The binder covered a patch of β-strands and adjoining loops on a cupin from Actinomycetes, a surface offering hydrophobic side chains, charged groups and accessible backbone. The binder was a nanobody (VHH) of 112 residues. All structures and binding outcomes described here were computed, and no affinity measurement supports them.

Target sequence (possibly one domain of the protein): MSTGSHGDVQLENEHFRVTQWTIEPGGVIPMHRHDFEYVVIPLVTDIMHVRNADGTEIEAALQTGVSYTRPAGSEHEVSNPHSSANIVFVEVEKLA

Starting nanobody sequence: EVQLVESGGGLVQAGGSLRLSCVASGITVSLSYLAWYRQPPGNERDWVATILRDTTVYADSVKGRFTVSRDNAKNTLYLQMNSLEPEDTATYYCWDFSNDIWGQGTLVTVSS

Structure prediction before any mutation:
């Protein structure tokens, strides 16, 4: 069974990697760890479910164009269990 | 450099109300991605509510009873807790989602 999510690397240089993520209804980006600090730029307004490696969970509010950051070392699973539409956001990782 | 300090916890009878405060430094509360969590005795931390800009999301267990608000002049996040039940007994934390910084918590005990 597919995860129902896709990442598309839009660009990468020595300083940044930019990836657009899509999570279909019911989809998941499985547990993963971020080695770099990153910015999240939502392309939709929706609610995304986050489960952290330590078991804590949050319903993360996404607002189109309202960016936020996340620290290096973040480890979590993110999913779209509530919406009938795709969740779409861009991640900008600070490589250097 | 980012610090969050919770206060306002205490002992209250079931049906009562409390307002918790989270005073922040090193961030601007009105621009920050913040959440309230609680940790019942002997259990894991449970999500309570999230706020970013004008959007607030609540856990089903607290909807209609708890309200998140801010005082931008005091750089403070609030959790208004009404109709408290013994199951609400926990140490309450605020969390800066973006920086992954927790406060030290404030204990709320709801007696029957």

Residues are numbered sequentially along each chain, not by an antibody scheme. In the starting model, the nanobody's CDR1 lay against target A60 and Y68, CDR2 reached I47, Q63 and V66, and CDR3 spanned I58 and Y68 to R70. Framework residues met the strand running from target E57 to E59. All substitutions were in the nanobody, and each variant was compared with the parent sequence, meaning the best design up to that point.

## Variant 1: Y33W and D54T

Y33, in CDR1, rested against target A60 and Y68 and hydrogen-bonded to the A61 backbone. D54, in CDR2, only grazed target Q63. The predicted verdict on Y33W with D54T was strongly destabilizing for binding. No reliable complex emerged. Tryptophan is bulkier than tyrosine and lacks its hydroxyl, which may have mattered, but the two substitutions could not be separated.

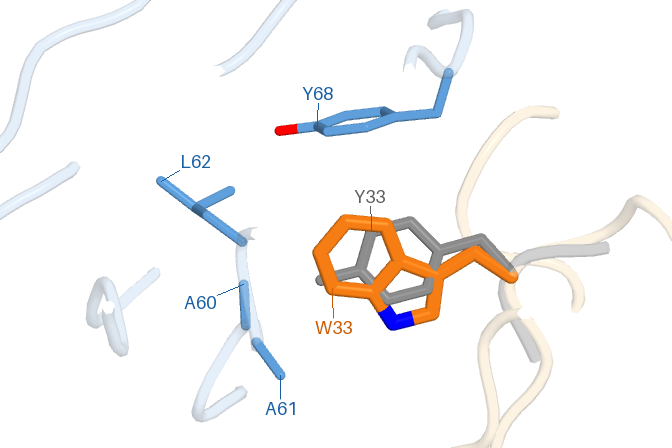
Y33W near target A60, A61, L62 and Y68, with the old side chain gray, the new one orange and the target blue. Dashes in these pictures mark polar contacts in a single prediction; the text goes by what most predictions agree on, which may be fewer bonds.

## Variant 2: W95Q

W95, in CDR3, lay against target I58. The W95Q variant's predicted grip on the target was much tighter than before, and it became the parent sequence.

Q95 hardly reached I58, but other contacts shifted. Nanobody Y37 moved its hydrogen bond from the target E57 backbone to that of E59, and W47 moved from target I58 to I47. T50 exchanged its hydrogen bond to the target E59 backbone for contact with A61. Removing the large indole probably let the nanobody settle differently along the strand.

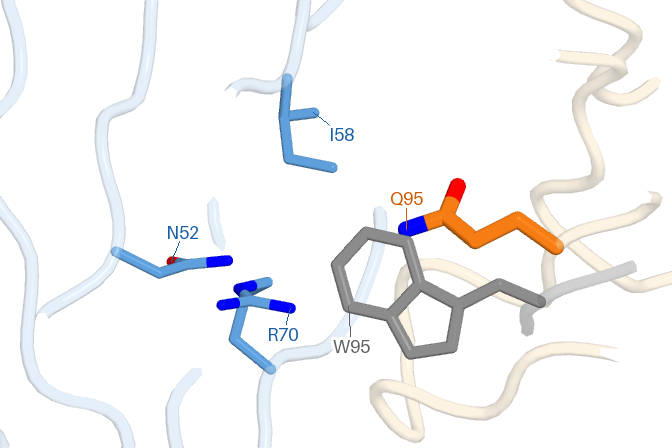
W95Q with target N52, I58 and R70.

## Variant 3: D100E

D100, in CDR3, formed a salt bridge with target R70 and touched P71. When D100E was modeled, predicted binding held about level, and the parent sequence was retained. E100 kept both interactions and also lay along R70, suggesting that either acidic side chain could serve this arginine.

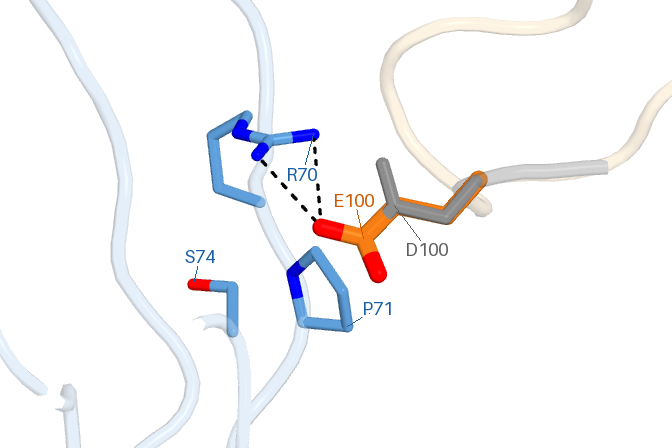
D100E with target R70, P71 and S74.

## Variant 4: F97P

F97, in CDR3, nestled among target I58, A60, Y68 and R70, and its backbone hydrogen-bonded to R70. The modeling suggested that F97P greatly loosened binding relative to the parent sequence. The nanobody could not be placed with confidence. Proline probably failed to fill the space occupied by the phenyl ring, and may also have distorted the backbone.

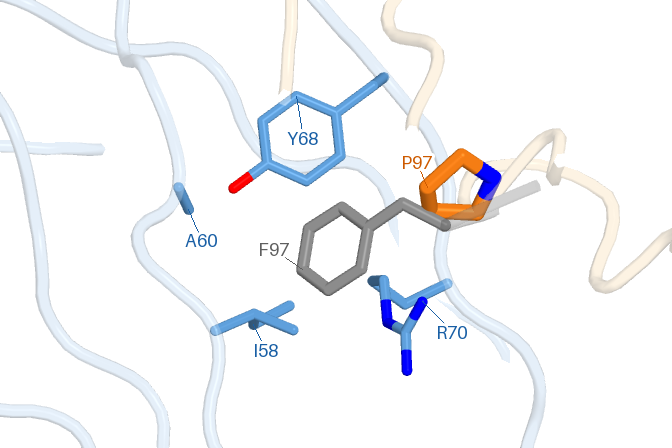
F97P with target I58, A60, Y68 and R70.

## Variant 5: Y33R

In the parent sequence, Y33 hydrogen-bonded to the target A61 backbone and leaned on Y68. Y33R was predicted to be strongly destabilizing for binding, and it yielded no dependable model. Arginine can donate hydrogen bonds, but its flexible, charged side chain was probably a poor replacement for a rigid ring with a precisely placed hydroxyl.

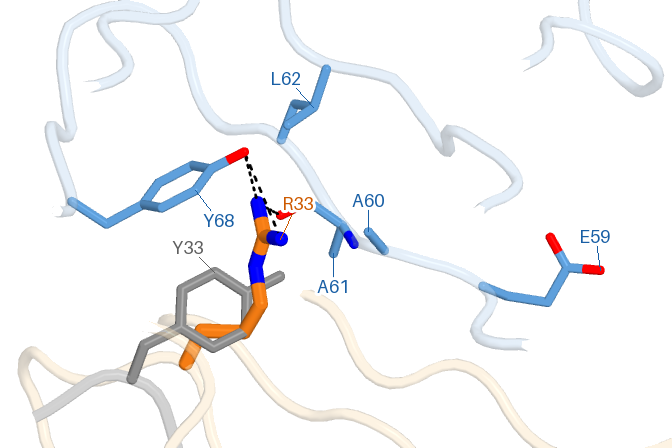
Y33R with target E59, A60, A61, L62 and Y68.

## Variant 6: Y33W and D100K

Y33W replaced the tyrosine that met target A61 and Y68, while D100K replaced the aspartate that met R70 and P71. This variant's computed grip was far looser than the parent's, and its position on the target was uncertain. Lysine would have set a positive charge beside R70, and tryptophan lacked the tyrosine hydroxyl. Either could have been responsible.

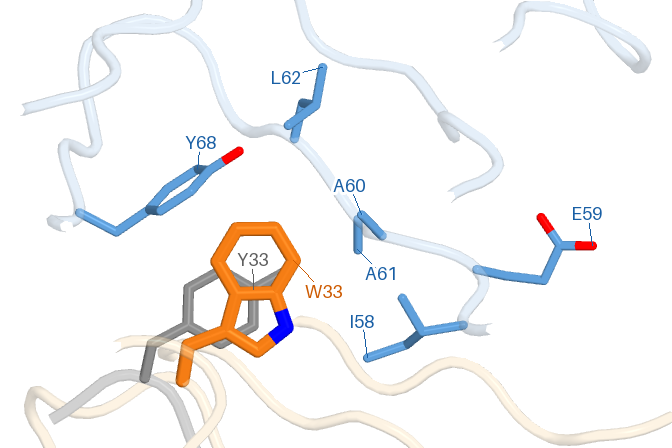
Y33W with target I58, E59, A60, A61, L62 and Y68.

## Variant 7: Y33E and L52F

Y33E was combined with L52F in CDR2. Y33 had contacted target A61 and Y68, and L52 had contacted V66 and Y68. Predicted binding worsened sharply, leaving no credible complex. Both substitutions altered the packing around Y68, one removing a ring and the other adding one, so their individual effects remained unknown.

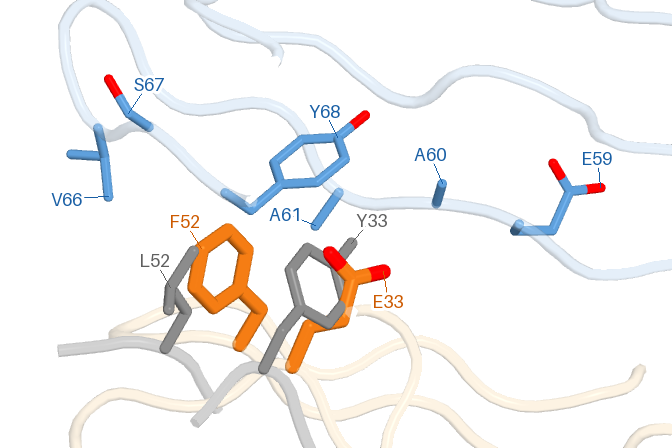
Y33E and L52F with target E59, A60, A61, V66, S67 and Y68.

## Variant 8: Y33V and S98N

Y33V shortened the side chain facing target A61 and Y68. S98N replaced a CDR3 serine that hydrogen-bonded to the target T69 backbone. The calculations suggested that the pair greatly weakened binding, and they gave no trustworthy placement. Valine offered neither ring nor hydroxyl, consistent with the other losses of Y33, although this variant did not isolate either substitution.

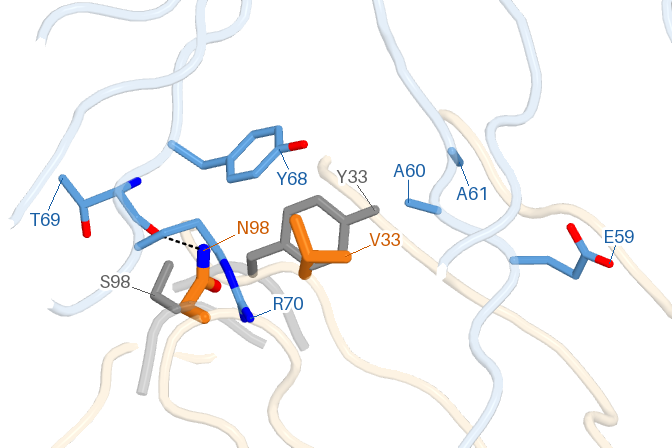
Y33V and S98N with target E59, A60, A61, Y68, T69 and R70.

## Variant 9: T55N and Q95E

T55, in CDR2, made only glancing contact with target Q63, as did Q95 with I58. Together, T55N and Q95E were predicted to be strongly destabilizing for binding.

N55 touched target A61, and E95 remained at the fringe of I58. Several shifts seen with W95Q were undone: nanobody W47 returned to target I58, T50 returned to the E59 backbone, and Y37 lost its hydrogen bond there. V57 gained contact with target I47. The altered seating may explain the decline, but it could not be assigned to one substitution.

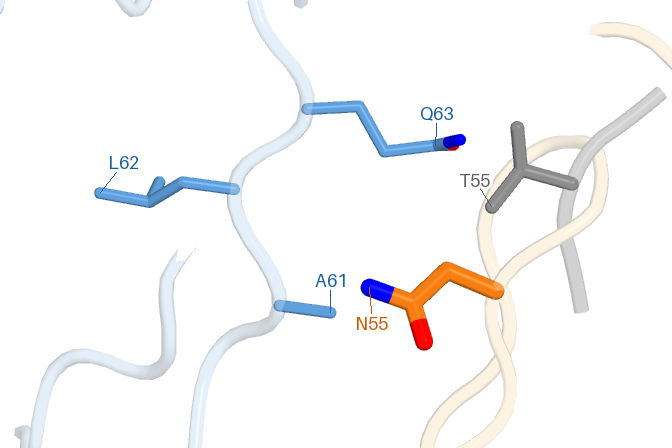
T55N with target A61, L62 and Q63.

## Variant 10: F97I

F97I placed a branched aliphatic residue where phenylalanine had met target I58, A60, Y68 and R70. The variant's predicted hold on the target was much weaker than before, with no well-defined complex. Hydrophobicity alone appeared insufficient, perhaps because spanning these residues required a broad, flat ring.

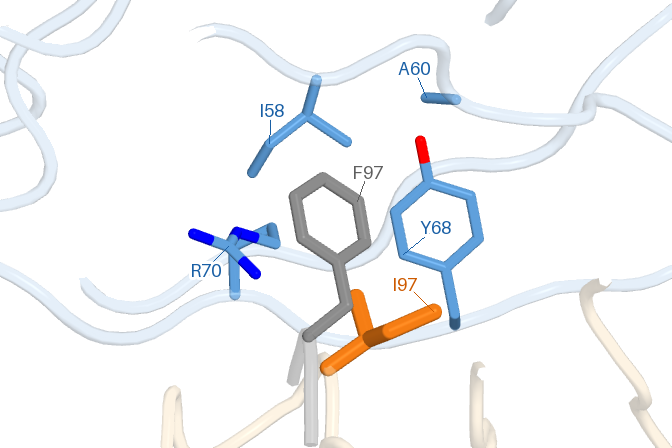
F97I with target I58, A60, Y68 and R70.

## Variant 11: S98Y

S98Y replaced the serine that hydrogen-bonded to the target T69 backbone. Computed binding deteriorated greatly, and the nanobody's orientation was unresolved. Tyrosine retains a hydroxyl but carries it much farther from the main chain, so it was probably too large for this close approach to the strand.

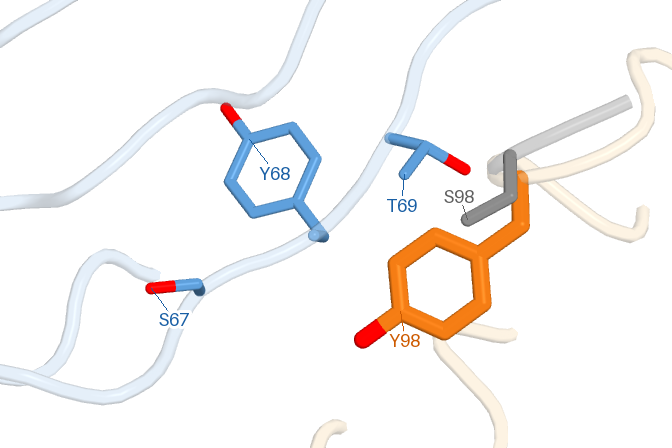
S98Y with target S67, Y68 and T69.

## Variant 12: F97A and S98N

F97A and S98N changed adjacent CDR3 residues, the first in contact with target I58, A60, Y68 and R70, the second bonded to the T69 backbone. The modeling indicated far looser binding than for the parent sequence and produced no convincing complex. Given the results for F97P and F97I, loss of the ring could have sufficed, leaving the effect of S98N undetermined.

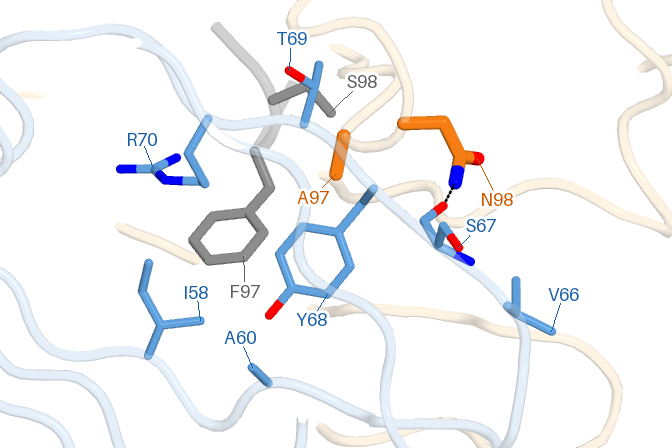
F97A and S98N with target I58, A60 and V66 through R70.

## Variant 13: R53D

R53, in CDR2, rested against target V66. R53D was predicted to be strongly destabilizing for binding, and no reliable arrangement was found. Aspartate lacks the long aliphatic stem that can cover a valine, and it reverses the charge. However, the modest contact made by R53 did not fully explain so large a change.

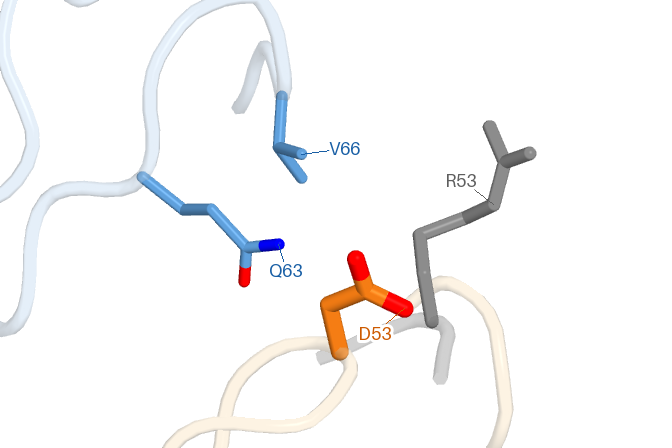
R53D with target Q63 and V66.

## Variant 14: L52P and D100E

L52P replaced the leucine against target V66 and Y68, and D100E lengthened the acid beside R70 and P71. This variant's predicted grip was tighter than before, and both substitutions entered the parent sequence.

P52 contacted target Q63 instead, while E100 kept the salt bridge and lay against R70 and P71. Nanobody Y33 gained packing with target A61, V57 met I47, and the T55 backbone hydrogen-bonded to Q63. Because D100E alone had been neutral, L52P was the likelier cause, possibly by reshaping CDR2, although a joint effect was not excluded.

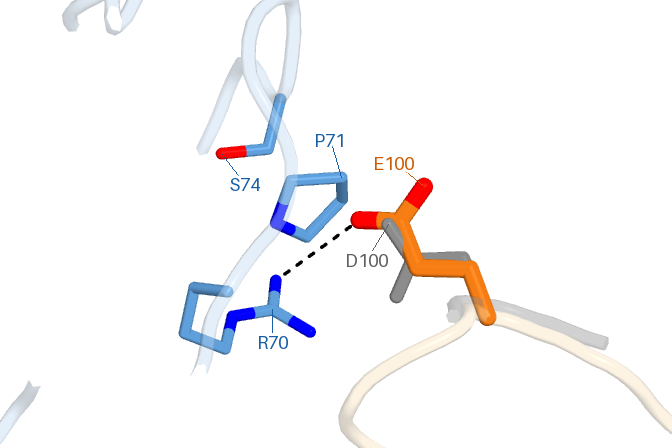
D100E with target R70, P71 and S74.

## Variant 15: T55M

T55 now hydrogen-bonded through its backbone to target Q63. With T55M, predicted binding worsened greatly. M55 lay against target A61 and Q63, but the hydrogen bond disappeared, as did the contacts of nanobody P52 with Q63 and of W47 with target I47. The longer side chain may have pushed CDR2 out of position.

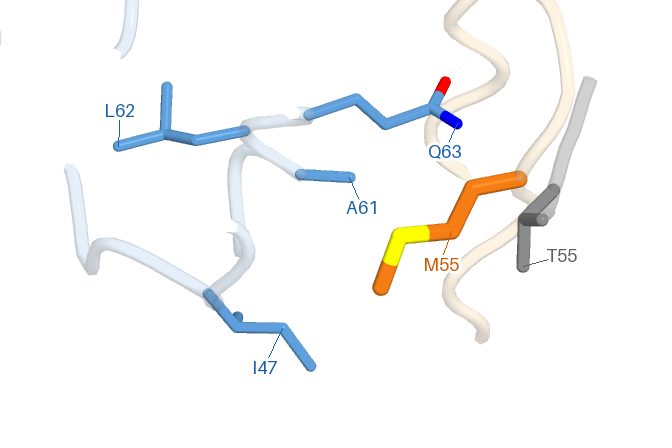
T55M with target I47, A61, L62 and Q63, the old binder being laid onto the new pose.

## Variant 16: S98N

S98N was tested alone, replacing the serine bonded to the target T69 backbone. The modeled complex suggested that it tightened binding, and the variant became the parent sequence.

N98 preserved the backbone hydrogen bond and added one to the T69 side chain, while nanobody Y33 lost some packing with target A61. The compact amide probably engaged the threonine more fully without crowding it. The earlier declines involving S98N therefore more likely arose from Y33V and F97A, though the parent sequence had since changed.

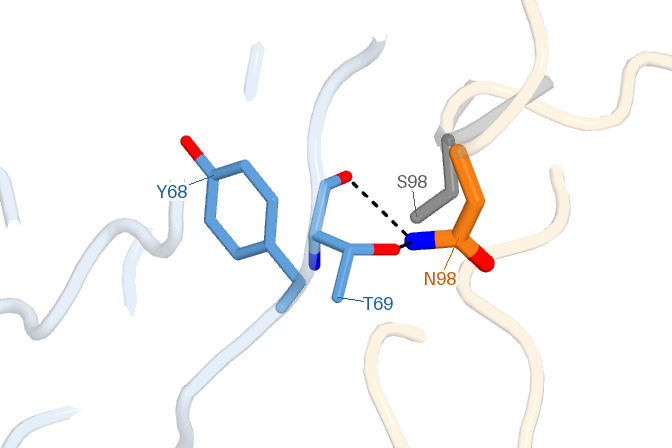
S98N with target Y68 and T69.

## Variant 17: E100I

E100 formed a salt bridge with target R70 and lay against R70 and P71. The predicted verdict on E100I was strongly destabilizing for binding, and the complex could not be modeled with confidence. Isoleucine offered nonpolar surface but no partner for the arginine. With aspartate and glutamate performing similarly, negative charge appeared to be the important property.

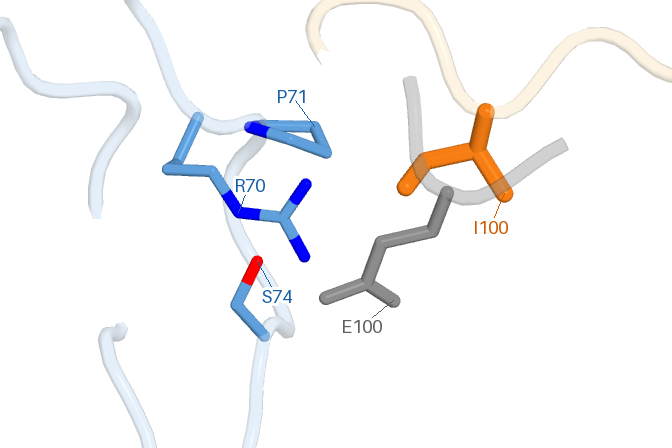
E100I with target R70, P71 and S74.

## The best design and the target's preferences

The best design was variant 16, carrying L52P, W95Q, S98N and D100E. It was predicted to bind far better than the starting nanobody, and its interface was modeled with confidence.

Final nanobody sequence: EVQLVESGGGLVQAGGSLRLSCVASGITVSLSYLAWYRQPPGNERDWVATIPRDTTVYADSVKGRFTVSRDNAKNTLYLQMNSLEPEDTATYYCQDFNNEIWGQGTLVTVSS

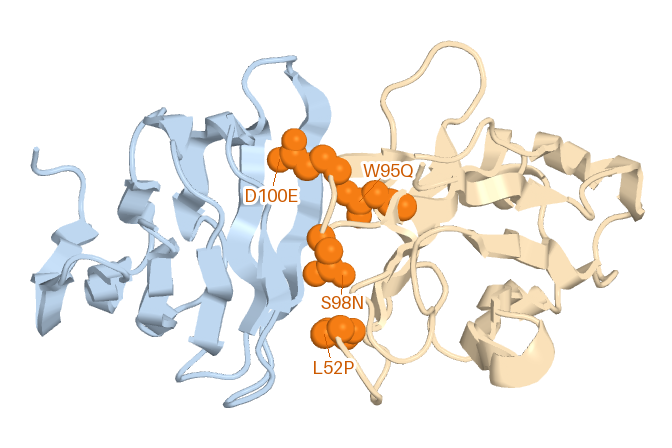
The final complex, with the target pale blue, the nanobody pale orange and side chains differing from the start shown as orange spheres.

The predictions favored an interface built on aromatic side chains flanking target Y68. Nanobody position 33 called for tyrosine, whose ring met Y68 and whose hydroxyl could reach the A61 backbone. Position 97 called for phenylalanine, bridging target I58, A60, Y68 and R70. Beside it, the models preferred a compact polar residue at 98, best asparagine, for target T69, and an acid at 100 for R70.

Position 95 did better with glutamine than with tryptophan, leaving target I58 covered by nanobody Y37, F97 and W102, with W47 against target I47 and E59. In CDR2, the favored combination was P52 and T55 at target Q63, with R53 over V66.

The predictions argued against replacing Y33 or F97, adding bulk at 55 or a large ring at 98, placing an acid at 53, and removing the negative charge at 100.